Student: One glutamate on a helix of the target, a Bifidobacterium HigA family antidote protein, accepts hydrogen bonds from my nanobody's backbone. What surrounds it?

The target: MFDSSTTTDETTSVVSDNTKSMSPAHDSPASANETAGVAMTDLLSTPGEILEEEFLSPLGISHYRLAKSIGVSQSAISDIIHGRRAITARMSLLLGMALGTGPHFWMNLQSTYDLKKAEAEGIPTIEPLIRKNA

The starting nanobody: EVQLVESGGGLVQAGGSLRLSCAASGFTDKLPMSYWYRQAPGKEREWVAAIFIKGLTDYADSVKGRFTISRDNSKNTVYLQMNSLKPEDTAVYYCNVRRAGSKNDIEDYWGQGTQVTVSS

Backbone model:
């Protein structure tokens, strides 16, 4: 029984969980996981991929030119591009100034990516200590 | 040769909706990165929304959940659907497109803007 519907904002890390068991065999629920037309969501975009594919390549900005502009090493830029290094608050400010985005843009992309990745890897349900709205 | 023409602005009551269009001409391929900005009287122009080449979108905090940017590459047109409008949304809305120019230049194109007025 199972599943959550797939949204357009993440690729499907399938999460199998265990549920109750009770009745005789029943196949999966009615399929609600049609994802036609979402090929780009199959390639979960890291902030580095967004930096390269949406900013640097289309604008003709080399990794060297970006690194020089914001005063960091090329390896720092390469590590971000390839997903080996997260974008920090300091880097978000530098990239925002260089690329004309706001100071929060890159940090928001990074935090959104980190949350979706953590959710895809599995987070247990817990009982809240503070209850909101009832 | 590139021209951006915004339309769809007007007067609307708070809580209402408007859909802005930005018709782009002079592009031979898909539209590049496309943006909406707005400028209220006496204020600096501020970013509102972006749609990137691969279809990812982002929004300013003040409009997130109320505004939706979209694009129709067959018409070279970018849209901004604005719902739950507030008086604070009153501004001239500008379409902006950026692409690589020659020799590491960045080309930055703006429309003339469309007025949105939200009455309380």
């Amino acid at each position: 029984m199972f599943d959550s519907s797939t949204t357009t904002d993440e690729t499907t890390s399938v999460v199998s969980d265990n549920t109750k068991s009770m009745s005789p065999a029943h196949d999966s629920p009615a399929s609600a996981n049609e994802t036609a037309g979402v090929a780009m969501t199959d390639l979960l975009s890291t902030p580095g991929e967004i930096l390269e594919e949406e900013f640097l390549s289309p604008l003709g900005i080399s990794h060297y030119r970006l690194a020089k502009s914001i005063g960091v090493s090329q390896s720092a830029i390469s590590d971000i591009i390839h997903g080996r290094r997260a974008i920090t608050a300091r880097m978000s400010l530098l990239l925002g100034m260089a690329l004309g985005t706001g100071p929060h843009f890159w940090m928001n992309l990074q935090s959104t990516y980190d949350l979706k990745k953590a959710e895809a890897e599995g987070i247990p349900t817990i009982e809240p200590l503070i209850r909101k709205n009832a | 040769e590139v021209q951006l023409v915004e339309s769809g602005g007007g007067l609307v009551q708070a809580g209402g909706s408007l859909r802005l269009s930005c018709a782009a001409s002079g592009f031979t391929d898909k539209l590049p990165m496309s943006y909406w900005y707005r400028q209220a009287p006496g204020k600096e122009r501020e970013w509102v929304a972006a749609i990137f080449i691969k279809g990812l979108t982002d929004y300013a905090d003040s409009v997130k959940g109320r505004f939706t940017i979209s694009r129709d590459n067959s018409k070279n047109t970018v849209y901004l659907q604005m719902n739950s409008l507030k008086p604070e949304d009153t501004a001239v809305y500008y379409c902006n497109v950026r692409r690589a120019g020659s020799k590491n230049d960045i080309e930055d194109y703006w429309g003339q803007g469309t007025q949105v007025t939200v009455s309380s």

Tutor: Numbering each chain sequentially, that is target Glu54. The binder's CDR2 lies over it, with Phe52 also touching target Phe55 and Phe105, while binder Met33, Ala100 and Ile106 meet target Leu59. All structures and binding effects here are computed judgments of the interface, not measurements.

Student: Do G55F and D105V damage that interface?

Tutor: Yes, predicted binding suffers badly. Binder Gly55 only grazes target Glu54, and binder Asp105 has no lasting contact. The variant cannot be placed reliably, so contacts explain little, though the CDR2 turn may need glycine's flexibility.

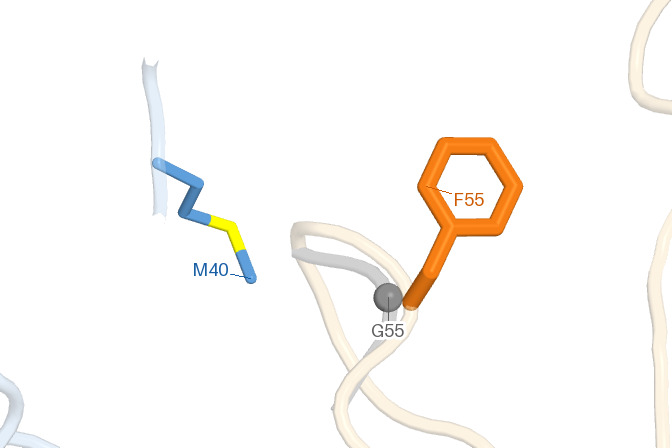
G55F laid onto the earlier pose near target Met40, with the old side chain gray, the new one orange and target residues blue. The close-ups each come from a single predicted structure, whose polar contacts are dashed; some don't hold up in repeat predictions, and the text doesn't count them.

Student: How do Y35I, D58Y, A100I and D105M affect recognition?

Tutor: Predicted recognition suffers. Binder Asp58 starts against target Phe105 and binder Ala100 against target Leu59; the other two make no consistent contact. Larger side chains might crowd those spots, but the new placement is too uncertain to say.

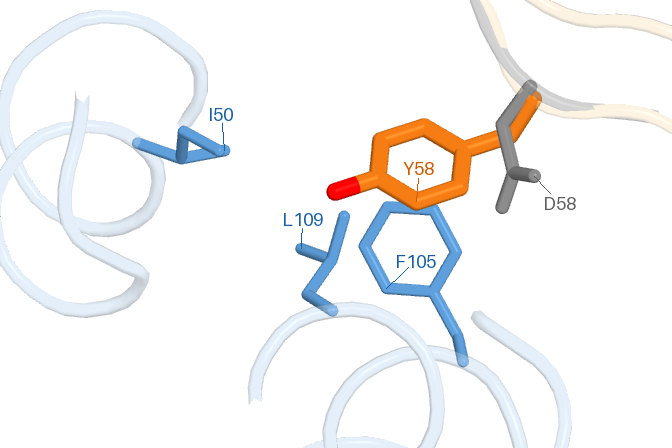
D58Y laid onto the earlier pose, with target Ile50, Phe105 and Leu109.

Student: Before I order M33K with A100F, does the pair hurt?

Tutor: Yes, predicted binding falls sharply, and no dependable pose emerges. Binder Met33 rests on target Phe55 and Leu59, where lysine would put a charge against hydrophobic side chains. The ring replacing Ala100, also beside target Leu59, could contribute.

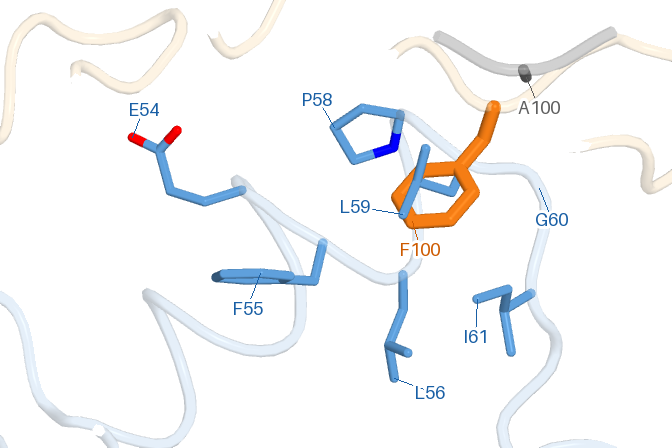
A100F laid onto the earlier pose, with target Pro58, Leu59, Gly60 and Ile61.

Student: Should G55I and R98S go into affinity maturation?

Tutor: No, they are predicted to undermine binding severely. Binder Gly55 brushes target Glu54, and binder Arg98 brushes target Leu59, Leu99 and Gly100. The variant's position is unresolved. Both designs replacing Gly55 fare badly, suggesting little tolerance for bulk, although neither isolates it.

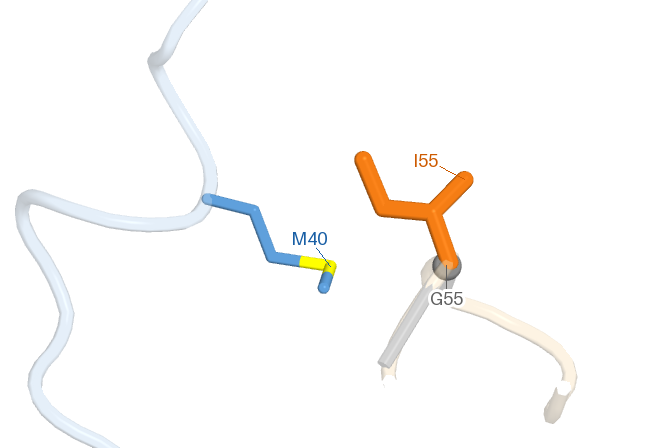
G55I laid onto the earlier pose near target Met40.

Student: Suppose F52Y, I53A and A100R are present. Is it a poorer binder?

Tutor: No, a better one by prediction, in a different pose. Binder Tyr52 keeps the ring's contacts with target Glu54, Phe55 and Phe105. Binder Ala53 retains its backbone hydrogen bond to target Glu54 and its contact with Pro58, and now also nestles against that glutamate. Binder Arg100 reaches target Gly60 besides Leu59. Perhaps the smaller residue lets CDR2 sit closer. All three carry forward as the best design so far.

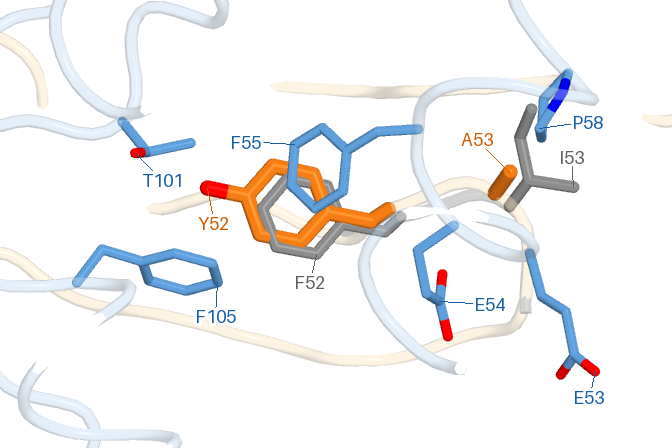
F52Y and I53A, with the old binder laid onto the new pose beside target Glu54, Phe55, Pro58 and Phe105.

Student: Do M33L, K54R, R98L and N104G make a stronger or weaker binder than that?

Tutor: A stronger one, as modelled, with a shifted pose. Binder Arg54 keeps lysine's contacts and forms a salt bridge with target Glu53, suiting this acidic stretch. Binder Leu33 still covers target Phe55 and Leu59, and Leu98 only skims Leu59. Binder Gly104 preserves the hydrogen bond to target Arg65, which uses the binder's backbone. The four share the credit and all stay.

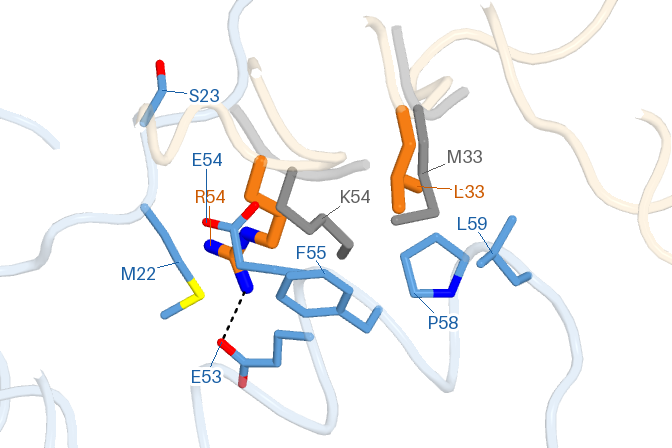
K54R and M33L, with target Glu53, Glu54, Phe55 and Leu59.

Student: Do P32S and D58N damage the interface?

Tutor: No, they likely benefit binding. Binder Asn58 stays against target Phe105 and adds a hydrogen bond to the backbone of target Thr101; its amide can donate where aspartate cannot. Binder Ser32 lightly meets target Pro58, whereas proline had no stable contact. The pose shifts, bringing binder Leu56 onto target Ile50 and binder Leu98 onto target Leu59. Both mutations join the best design so far.

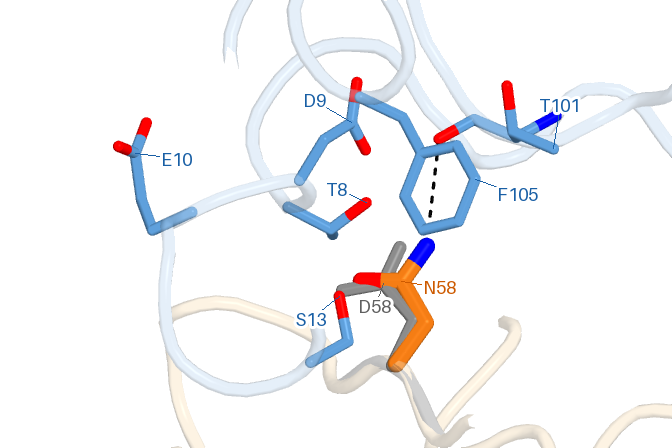
D58N, with the old binder laid onto the new pose beside target Thr101 and Phe105.

Student: What do Y52S, R54W, L56F and G104A do to recognition?

Tutor: Predicted recognition collapses, leaving no trustworthy pose. Serine removes the binder ring lying on target Phe55 and Phe105, tryptophan removes the positive charge beside target Glu53 and Glu54, and phenylalanine enlarges the residue fitted against target Ile50. Alanine may also restrict the backbone that bonds target Arg65. Any could matter.

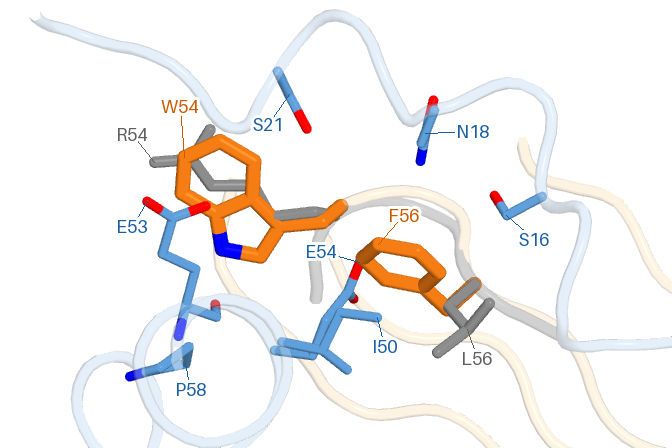
R54W and L56F laid onto the earlier pose, with target Ile50, Glu53 and Glu54.

Student: Would ordering Y52L, R54W and Y59F cost me binding?

Tutor: Yes, a great deal by prediction, and the docking is uncertain. Binder Tyr59 has no regular contact, so suspicion falls on the other two. Leucine is hydrophobic but lacks a flat face for the target's phenylalanines, and tryptophan again displaces arginine from the glutamates.

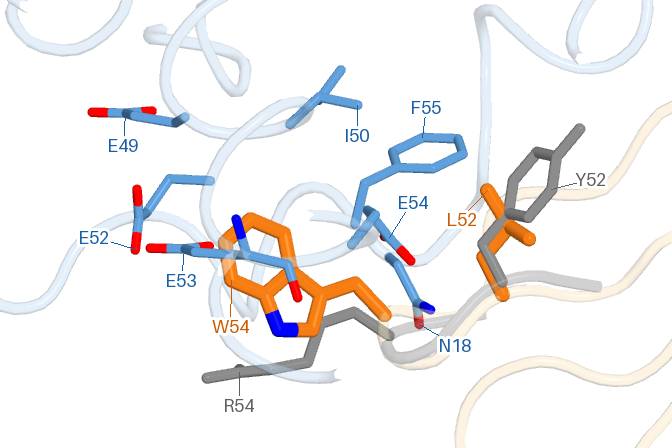
R54W and Y52L laid onto the earlier pose, with target Glu53, Glu54 and Phe55.

Student: Are A53V and I106M candidates for maturation?

Tutor: No, they seem to weaken computed binding greatly. Binder Val53 keeps alanine's contacts, but Met106 holds only target Leu59, losing Ile61. The pose shifts, and although binder Arg54 gains a hydrogen bond to target Ser45, two backbone bonds disappear: binder Gly55 to target Glu54, and binder Gly104 to target Arg65. Small shape changes may thus unseat both loops.

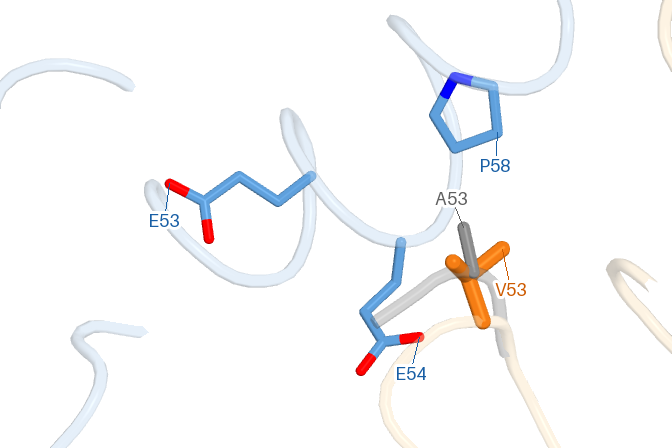
A53V, with target Glu53, Glu54 and Pro58.

Student: With L56I and N96P, does it become a poorer binder?

Tutor: Yes, a much poorer one in the prediction, and it docks differently. Binder Leu56 lies against target Ile50, Glu54 and Phe105, whereas isoleucine merely grazes target Ser45. Binder position 96 has no persistent contact either way, but proline could distort the strand leading into CDR3, so isoleucine's branching may not be the cause.

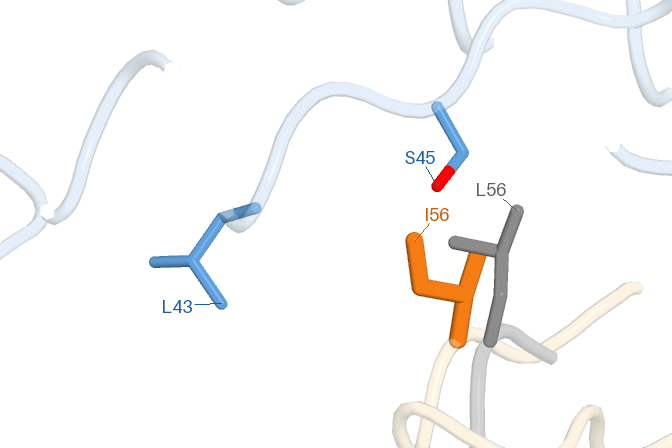
L56I, with the old binder laid onto the new pose beside target Leu43 and Ser45.

Student: Is the R54Y and N58L variant stronger or weaker?

Tutor: Far weaker, as predicted, with no settled pose. Tyrosine gives up the charge facing target Glu53 and Glu54, and leucine's side chain cannot hydrogen-bond to target Thr101. Both plausibly sacrifice a polar match.

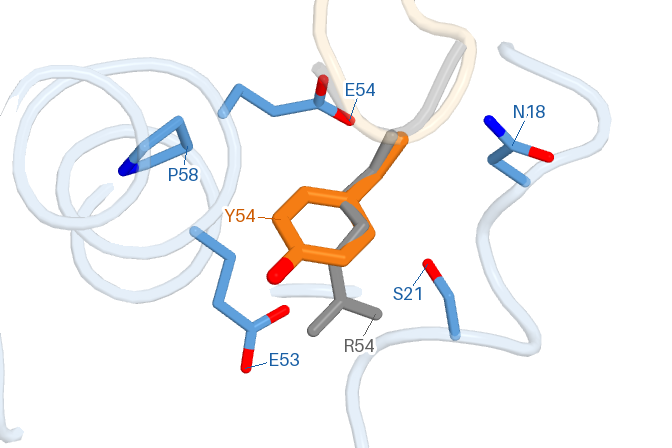
R54Y laid onto the earlier pose, with target Glu53, Glu54 and Pro58.

Student: Do L33V, R54P, L98R and G104V harm the interface?

Tutor: Yes, binding likely suffers heavily, and no convincing pose remains. Proline lacks a backbone NH, which could break binder residue 54's bond to target Glu54. Binder Val33 has less reach toward target Phe55 and Leu59, Arg98 replaces a leucine touching Leu59, and Val104 may stiffen the loop at target Arg65. Their effects cannot be separated.

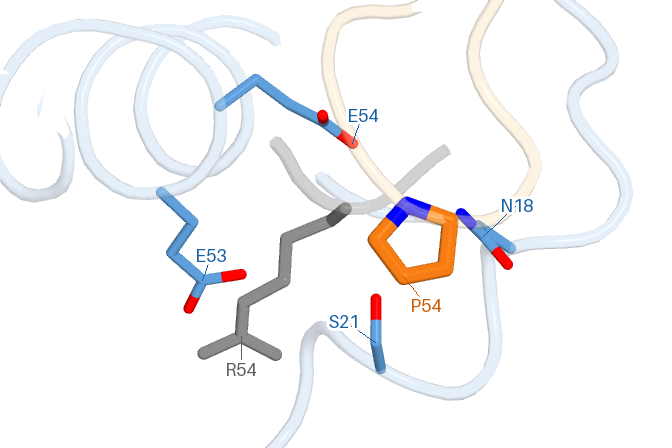
R54P laid onto the earlier pose, with target Glu53 and Glu54.

Student: How is recognition with L56H, T57S, N58Q and R100P?

Tutor: Predicted recognition is much worse, and the placement is doubtful. Histidine brings polarity to target Ile50 and Phe105, glutamine may overshoot target Thr101, and proline constrains CDR3 beside target Leu59 and Gly60. Binder Thr57 has no sustained contact to lose.

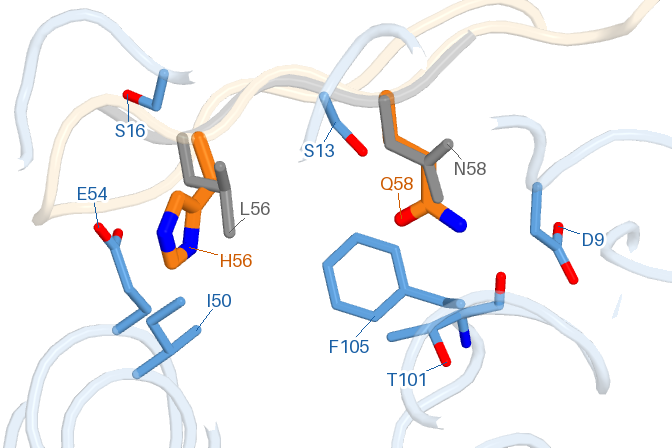
L56H and N58Q laid onto the earlier pose, with target Ile50, Glu54, Thr101 and Phe105.

Student: Before L98R and R100K go on the order sheet, do they hurt?

Tutor: No, they are predicted to be essentially neutral. With a shift in pose, binder Arg98 has only a faint contact with target Leu59. Binder Lys100 keeps target Leu59 and Gly60 and adds a hydrogen bond between its backbone and that of target Pro58. Loss and gain may cancel, and the best design so far stands.

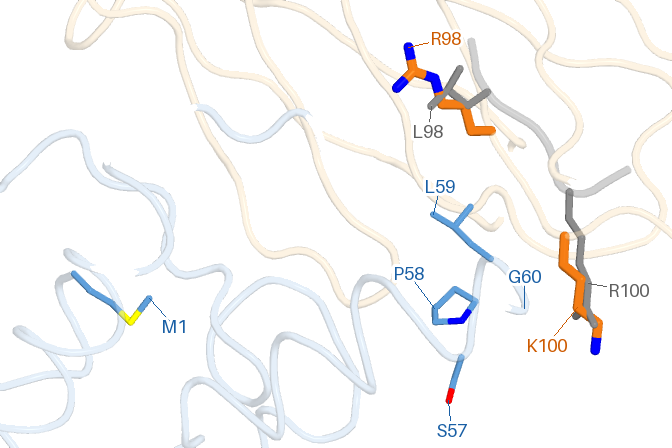
R100K and L98R, with target Pro58, Leu59 and Gly60.

Student: Should Y52F, R54H and L98V go into maturation?

Tutor: No, predicted binding drops steeply. Binder Phe52 and Val98 keep their predecessors' partners, while His54 still bonds target Glu54 and reaches the backbone of Glu53. The pose shifts, and binder Tyr35 gains target Leu99 and Gly100. However, binder Ala53 stops pressing against target Glu54, and binder Gly55 and Gly104 lose their backbone bonds. The shorter, mostly uncharged histidine may seat CDR2 less well, though it is not tested alone.

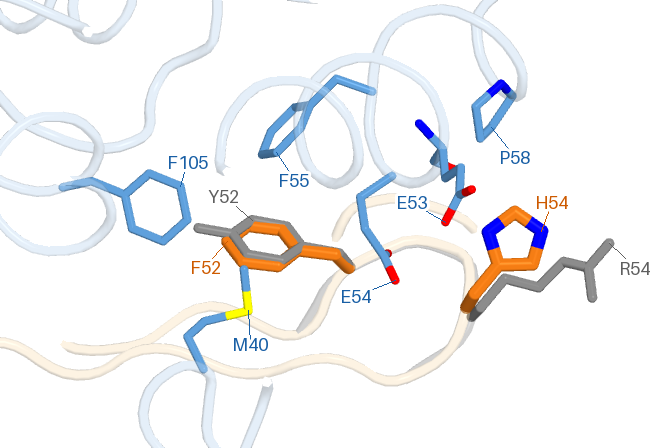
R54H and Y52F, with the old binder laid onto the new pose beside target Glu53, Glu54, Phe55 and Phe105.

Student: Which design is best overall?

Tutor: The one carrying P32S, M33L, F52Y, I53A, K54R, D58N, R98L, A100R and N104G. It is predicted to bind far better than the start, with a confidently modelled interface.

Its sequence: EVQLVESGGGLVQAGGSLRLSCAASGFTDKLSLSYWYRQAPGKEREWVAAIYARGLTNYADSVKGRFTISRDNSKNTVYLQMNSLKPEDTAVYYCNVLRRGSKGDIEDYWGQGTQVTVSS

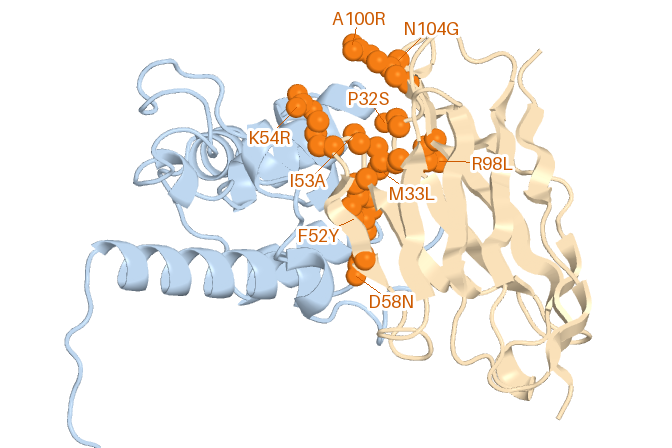
The whole final complex, target pale blue and binder pale orange, with side chains differing from the start as orange spheres.

Student: So what does this target want?

Tutor: The predictions favor a CDR2 whose backbone grips target Glu54 through binder positions 53 to 55: small alanine, long and positive arginine, then glycine. Around these, they favor an aromatic ring at binder 52 for target Phe55 and Phe105, leucine at 56 for target Ile50, and asparagine at 58 for target Thr101. Target Leu59 is best met by binder Leu33 and Ile106, with arginine or lysine at 100; position 98 seems more forgiving. Binder Gly104 offers its backbone to target Arg65.

They disfavor bulk at binder 55, rings at 54, loss of the ring at 52, charge at 33 and new prolines in or beside these loops. Since the mutations come in groups, each preference remains an inference.